Substitutions in a minibinder against a phage associated protein

The target is a phage associated protein with the sequence: MNYIHFFSVELPDFMARNNQVAQTLGFGSERYWFWTVDAIAEICKKYHDDELVVKQFGLLFEWLEKQAEGVAQ

The starting binder has the sequence: SEKTLDEEIEELKEKYKDHPKELEEALKKIEKMRKSLKKEYKILKKKHGDSNEKLIDEMFDRAMMLMYRRIVKAMEKKIANQ

The predicted pose of the binder on its target:
Amino acid sequence: MNYIHFFSVELPDFMARNNQVAQTLGFGSERYWFWTVDAIAEICKKYHDDELVVKQFGLLFEWLEKQAEGVAQ
Amino acid sequence: SEKTLDEEIEELKEKYKDHPKELEEALKKIEKMRKSLKKEYKILKKKHGDSNEKLIDEMFDRAMMLMYRRIVKAMEKKIANQ
């Protein structure tokens, strides 16, 4: 099932890449957000804008935004 | 229902009109950030076209507002230290 692959492989791989990019570009920087939105859009396209995939990334983006806000304080 | 960045900027100008130096510095940073993010947004829209356009728009607007709030918070700290 594509959802098992998404949650067990695709999403963990995204988070690993996101952590590396945050270290390289600076968490919460303009370039970090550019990369993050670009990567999410590519994965959503790969899954044909599947509703569950899109909503999962929406939730994840909100969490990343909250973490970036907390660090800036 | 949420305020646009333009609406936020107009409220900022009125709220801090008694601190013109700090306000001008913040407004310059906000405009520089806004121009930079608009360029990045155009690159993303061109690359991805209509695919999931609404999600990309919402995520980028949220990132821009977050960065705006960081600039405002820095300005407020400078004012508070006076």
């Amino acid at each position: 099932m594509n959802y098992i692959h998404f949650f067990s492989v695709e999403l963990p791989d995204f988070m690993a890449r996101n952590n590396q990019v945050a270290q390289t570009l600076g968490f919460g920087s303009e370039r970090y957000w550019f990369w993050t939105v670009d990567a999410i859009a590519e994965i959503c396209k790969k899954y044909h804008d599947d509703e569950l995939v899109v909503k999962q990334f929406g939730l994840l983006f909100e969490w990343l935004e909250k973490q970036a806000e907390g660090v800036a304080q | 229902s949420e305020k646009t960045l333009d609406e936020e900027i107009e409220e900022l100008k009125e709220k801090y009109k008694d601190h013109p130096k700090e306000l001008e510095e913040a407004l310059k940073k906000i405009e520089k950030m806004r121009k930079s993010l608009k360029k990045e947004y155009k690159i993303l829209k061109k690359k991805h076209g209509d695919s999931n356009e609404k999600l990309i728009d919402e995520m980028f607007d949220r990132a821009m507002m977050l960065m705006y709030r960081r600039i405002v918070k820095a300005m407020e700290k400078k004012i508070a230290n006076q």

All structures and changes in binding described here come from computational prediction, not from laboratory measurement.

1. The starting binder serves as the parent, the best design so far, and the first candidate adds S51E. Binder S51, in helix 3, only grazes target K45 and D49. The substitution is predicted to weaken binding to the target, so the parent stays. No reliable complex emerges, and repulsion between the new glutamate and target D49 is only a possible cause.

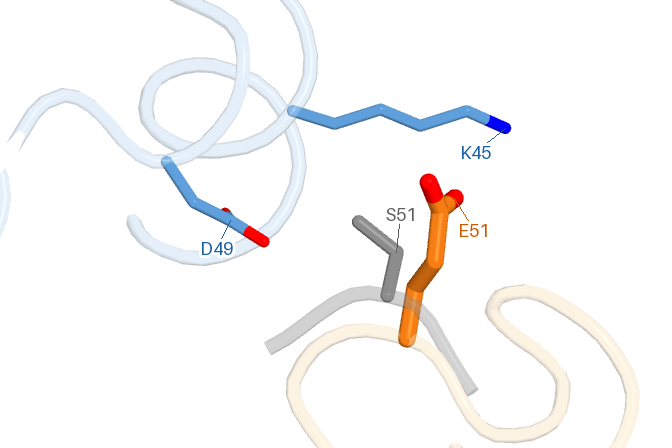
S51E beside target K45 and D49, with the old side chain in gray, the new one in orange and target residues in blue. Here and below, any dashes link polar atoms that lie close in one sampled model; the text counts only contacts that most of the models share.

2. R62N replaces a helix 3 arginine that lies against target F61 and E65 and forms a salt bridge with the latter. It yields a binder predicted to grip the target less firmly than the parent, and is dropped. The candidate cannot be placed with confidence, but a short, neutral asparagine presumably supplies neither the reach nor the charge of arginine.

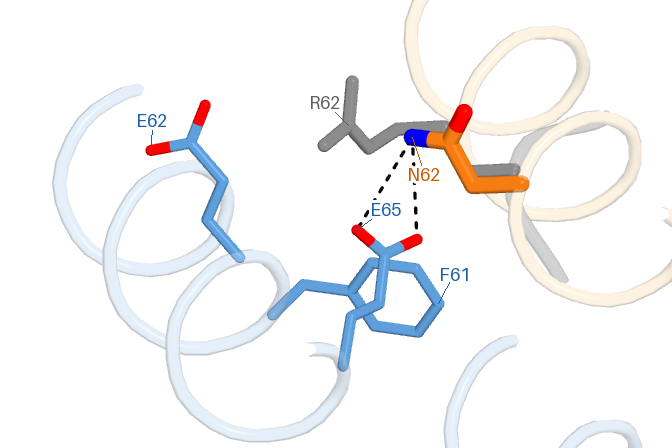
R62N with target F61, E62 and E65.

3. I43V/M59H/A63W alters three nonpolar contacts. Binder I43, in helix 2, touches target F34; in helix 3, M59 rests on target V37, I40, F57 and F61, and A63 on target W33. After these substitutions, the predicted affinity is lower, and the parent is retained. The binding geometry is uncertain. Histidine may be too polar for its site, or tryptophan too bulky, but the effects cannot be separated.

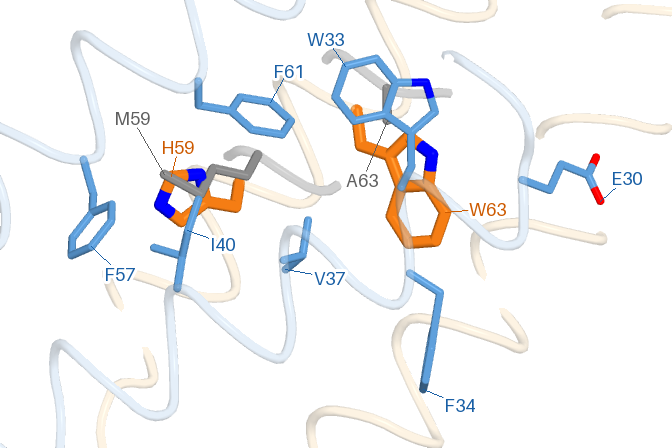
M59H and A63W with target W33, V37, I40, F57 and F61 among the residues drawn.

4. L37F puts an aromatic ring in helix 2, where the leucine touches target E30. The change seems to help greatly in the prediction, and this candidate becomes the parent. Binder F37 reaches both E30 and F34 of the target, and its neighbors adjust: binder F60 meets target F34 as I43 and L44 leave it, and binder E40 no longer sits near the like charge of target E30. The broad ring probably fills this space better than leucine does.

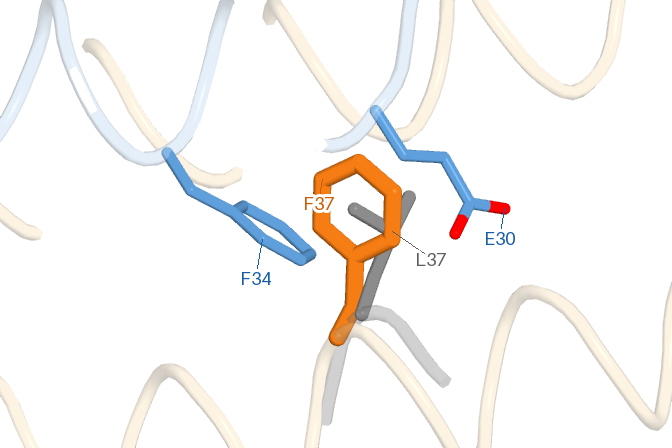
L37F with target E30 and F34.

5. E40R/L44I/M67V changes two helices. In helix 2, binder E40 touches target F34 and L44 touches target V37 and D38; in helix 3, M67 meets target S29, E30 and W33. The computed result is probably no real difference in affinity, so the parent stays. Binder R40 keeps its contact, while I44 retains only target D38 and V67 only target E30. A new hydrogen bond from binder S51 to target D49 may help offset the lost packing.

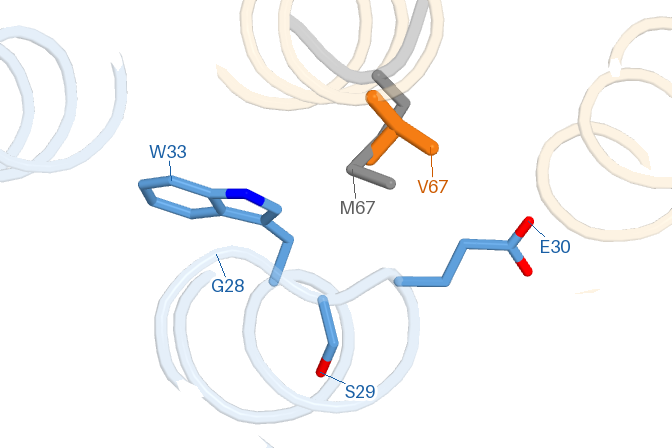
M67V with target G28, S29, E30 and W33.

6. M59R/K73R/K77M lies wholly in helix 3. Binder M59 sits against target V37, I40 and F61, K73 brushes target A72, and K77 has no lasting contact. The set is expected to weaken binding greatly and is discarded. Binder R59 loses target I40, and neither R73 nor M77 engages the target steadily. A charge on a hydrophobic patch is the likeliest cause, although M59R is not tested alone.

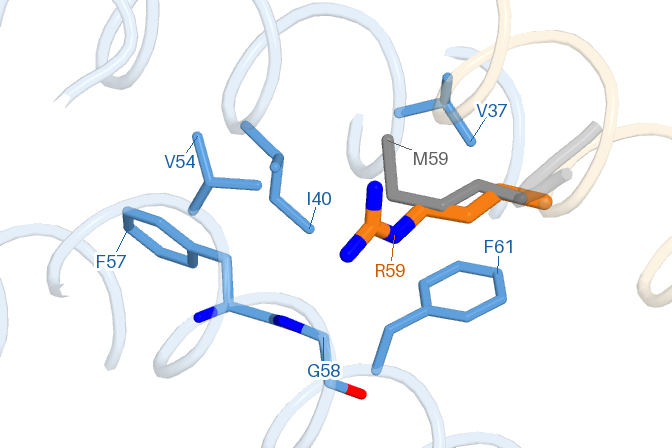
M59R with target V37, I40, F61 and their neighbors.

7. F37I exchanges the helix 2 ring that spans target E30 and F34 for a branched aliphatic side chain. This substitution in the binder sharply weakens predicted binding, and the parent keeps F37. Isoleucine touches only target E30, and binder E40 again lies close to that acidic residue. The arrangement resembles the one with leucine, suggesting that hydrophobicity without the ring's reach is insufficient.

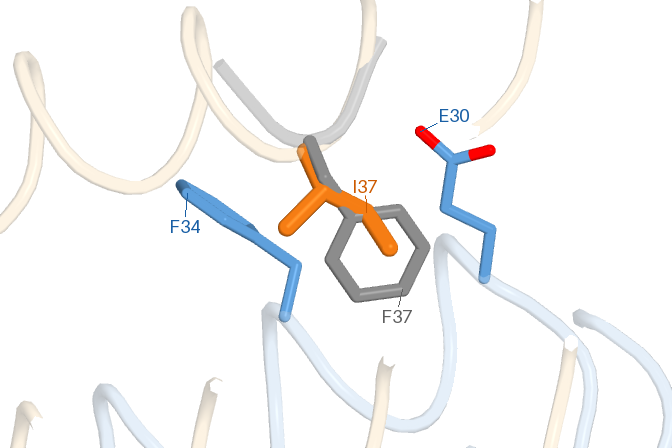
F37I with target E30 and F34.

8. M33V shortens a helix 2 residue that leans on target E30. The resulting binder is modelled to grip about as firmly as the parent and is not carried forward. Valine makes only a glancing contact with target E30, while binder I56 gains packing against target V37 and K47 loses it against target D38. The methionine contact appears to contribute little.

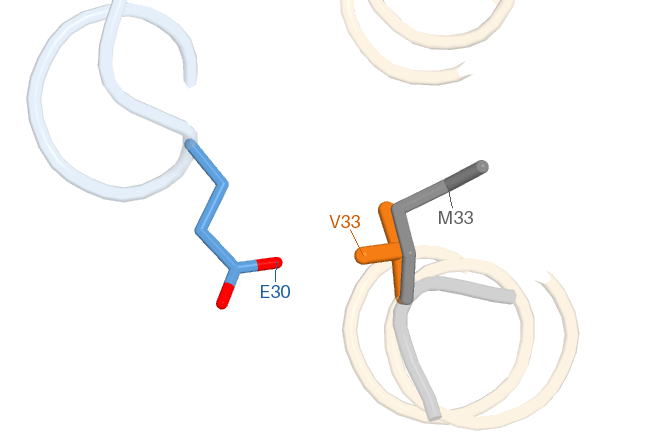
M33V with target E30.

9. F60M replaces a helix 3 phenylalanine that contacts target F34. After the substitution, the predicted affinity is higher, and the candidate becomes the parent. Methionine keeps target F34 and adds target V37, and binder R62 gains packing against target F61. A flexible, unbranched chain probably follows this nonpolar surface more closely than a rigid ring can.

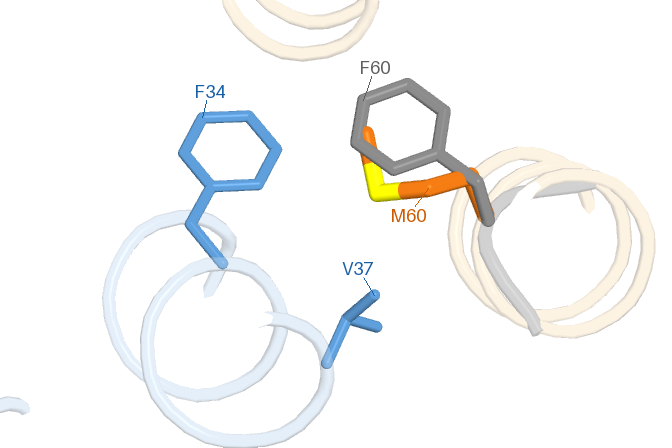
F60M with target F34 and V37.

10. S36E/E40A/H48F changes three polar residues of helix 2. Binder S36 hydrogen bonds to target E30, E40 touches target F34, and H48 hydrogen bonds to target D38 while resting on A41 and E42. The combination seems to hurt predicted binding badly and is set aside. There is no dependable structure to inspect. Glutamate could repel target E30, and phenylalanine cannot hydrogen bond to target D38, but no single substitution can be blamed.

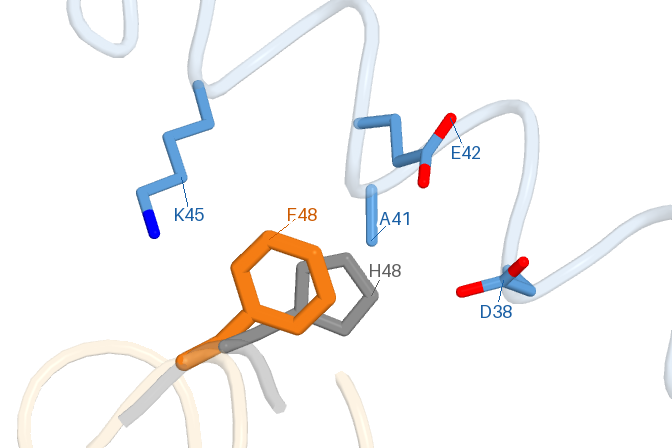
H48F, with the candidate superimposed on the parent's pose, beside target D38, A41, E42 and K45.

11. F37L restores the starting leucine in place of the ring that contacts target E30 and F34, now with M60 present in the binder. The prediction reads as a loss in affinity, and F37 stays. Leucine reaches only target E30, binder M60 loses target F34, and binder E40 again approaches the charge of target E30. The ring thus appears to support its neighbors' contacts as well as its own.

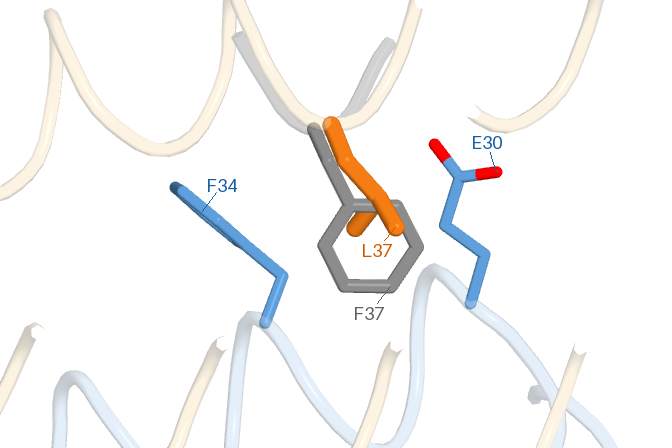
F37L with target E30 and F34.

12. S1N/F37V/S51K alters the binder's N-terminal residue, which has no steady contact, the ring lying on target E30 and F34, and the serine that skims target K45 and D49. It is expected to weaken binding greatly, so the parent stands. Binder N1 remains free, K51 just reaches target D49, and V37 touches target F34 but not E30. The other substitutions may contribute, but valine, like leucine and isoleucine, fails to span both target residues.

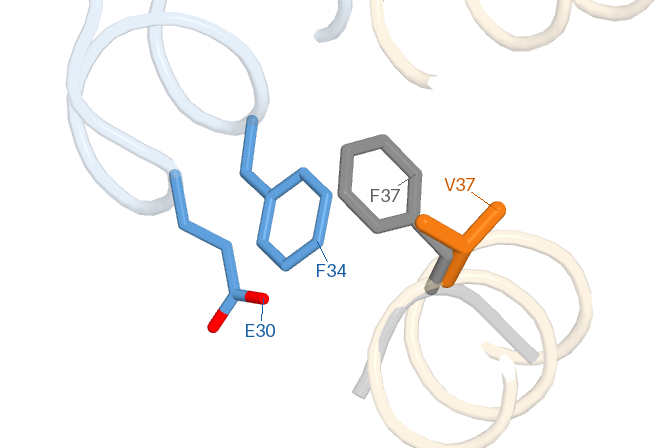
F37V with target E30 and F34.

13. K73R, now on its own, replaces a helix 3 lysine in light contact with target E69 and A72. It leaves predicted binding essentially as it is, and the parent is unchanged. Arginine merely brushes target A72, as might be expected at the edge of an interface. This makes K73R an unlikely source of the loss in candidate 6.

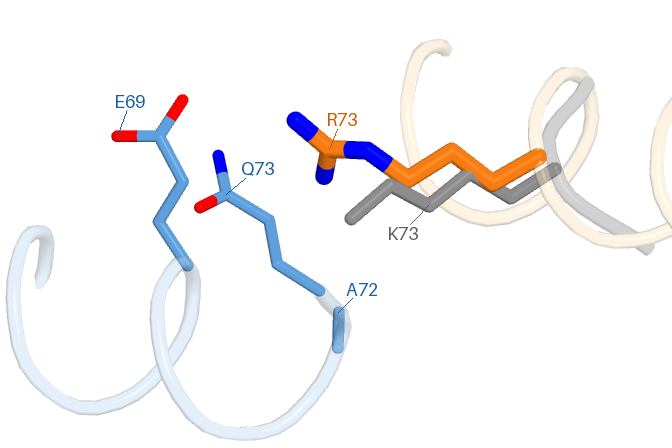
K73R with target E69, A72 and Q73.

14. F37I/E40I/L66R changes two helix 2 residues that contact target F34, the first also touching E30, and a helix 3 leucine that lies on target W33, E65 and E69. Afterward the computed affinity is far lower, and the candidate is dropped. Its placement is too uncertain to assign contacts. F37I was very costly alone in candidate 7 and could account for the loss, so little can be inferred about the other two.

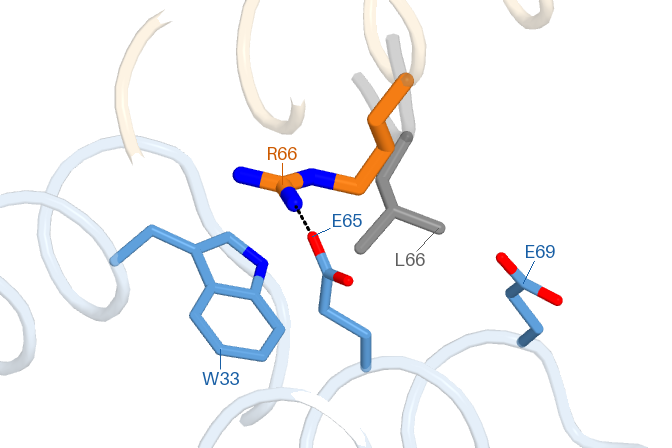
L66R with target W33, E65 and E69.

15. N52G removes the side chain of a helix 3 asparagine that hydrogen bonds to target D49. The change seems to do nothing appreciable to predicted binding and is not retained. Glycine bonds to target D49 through its backbone, and binder S51 settles against target K45. These contacts may compensate for the missing amide.

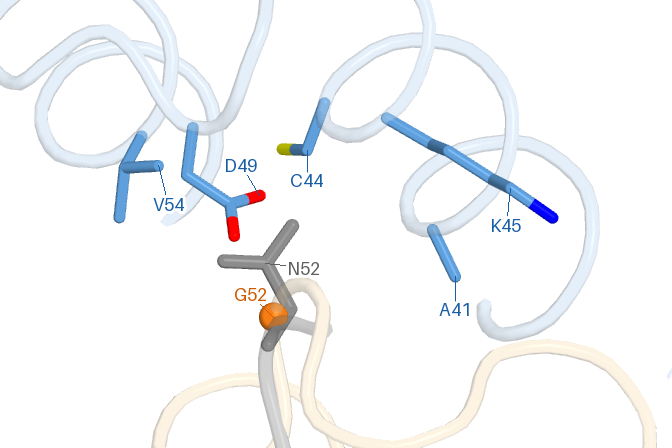
N52G with target A41, C44, K45, D49 and V54.

16. H48W enlarges the helix 2 residue that hydrogen bonds to target D38 and lies against A41 and E42. The modelling suggests no real difference in affinity, and the parent keeps histidine. Tryptophan, which also has a ring NH, preserves these contacts and adds target K45. However, binder K47 loses its packing against target D38 and its salt bridge with target E42, so gains and losses may cancel.

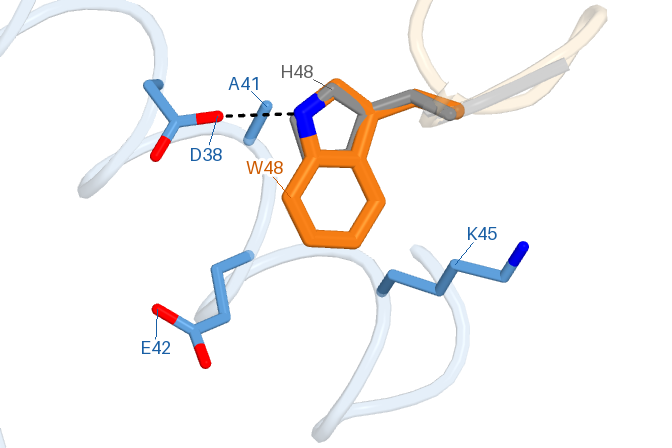
H48W with target D38, A41, E42 and K45.

17. M59Y places an aromatic residue in helix 3 where methionine covers target V37, I40 and F61. It is expected to leave binding about as it is, and the parent stays. Tyrosine keeps those contacts and hydrogen bonds to the backbone of target G58, while binder L55 gains target I40 and A41. The added contacts bring no clear benefit, but the site apparently accepts a large, uncharged residue that maintains the nonpolar packing.

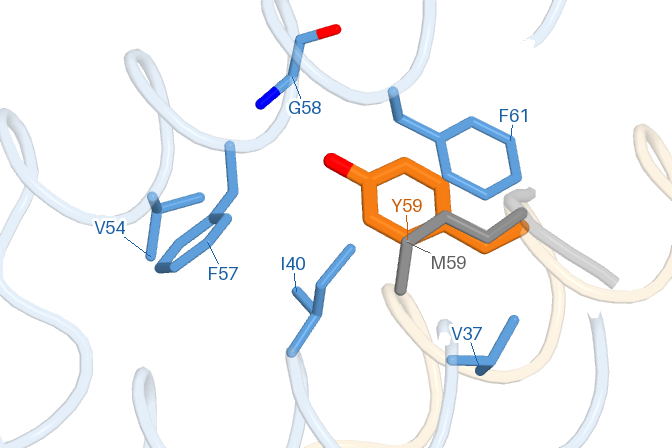
M59Y with target V37, I40, G58, F61 and their neighbors.

18. Y41K/N52Q/M67T changes a helix 2 tyrosine with no steady target contact, the asparagine bonded to target D49, and the methionine touching target S29, E30 and W33. Together the substitutions strengthen predicted binding, and all are carried forward. Binder Q52 keeps the bond to target D49 and also lies against A41 and K45. Binder K41 makes no steady contact, and T67 touches only target E30. Elsewhere, binder H48 gains a hydrogen bond to the backbone of target D38 and L55 gains target I40 and A41, although K47 loses its salt bridge with target E42. Glutamine's extra length is a plausible contributor, but no candidate isolates it.

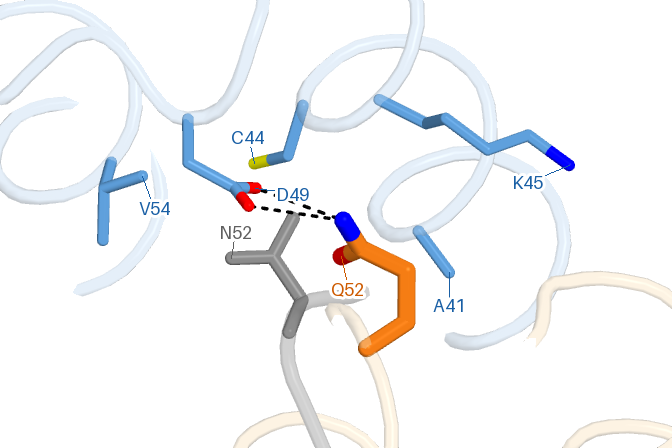
N52Q with target A41, C44, K45, D49 and V54.

Candidate 18 is the best design overall. It carries L37F/Y41K/N52Q/F60M/M67T relative to the starting binder and is predicted to bind far better, with a confidently modelled interface.

Its sequence is: SEKTLDEEIEELKEKYKDHPKELEEALKKIEKMRKSFKKEKKILKKKHGDSQEKLIDEMMDRAMMLTYRRIVKAMEKKIANQ

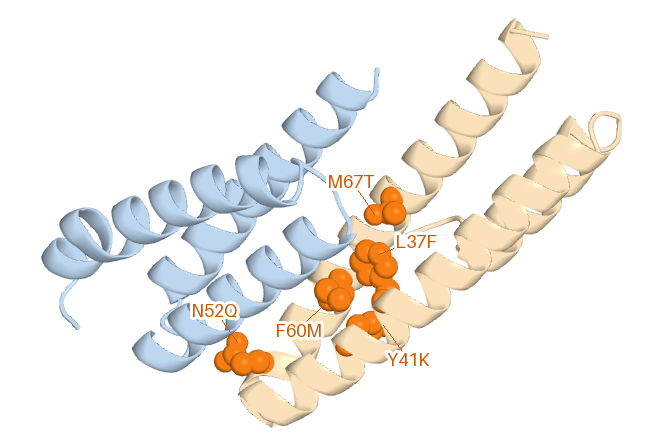
The whole final complex, with the target in pale blue, the binder in pale orange and the side chains that differ from the start as orange spheres.

The predictions favor a binder whose helices 2 and 3 cover the target's nonpolar surface at W33, F34, V37, I40 and F61. The clearest preference is for phenylalanine at binder position 37, spanning target E30 and F34. Position 60 does better with flexible methionine than with phenylalanine, and position 59 accepts methionine or tyrosine. Binder A63 and L66 cover target W33, although neither is varied alone.

Around this core, the favored design pairs polar side chains with the target's acidic residues: binder S36 with target E30, K47 and H48 with target D38, Q52 with target D49, and R62 with target E65. Binder R70 also hydrogen bonds to the backbone of target F27 and G28. Arginine at 62 has the most direct support among these, while positions 33, 48, 52 and 73 tolerate the single substitutions tried.

The predictions disfavor smaller aliphatic residues at binder position 37, asparagine at 62 and glutamate at 51. With less certainty, because the evidence comes from combined substitutions, they also argue against arginine or histidine at 59, a bulky residue at 63, an acid at 36 and the loss of the hydrogen bond donor at 48.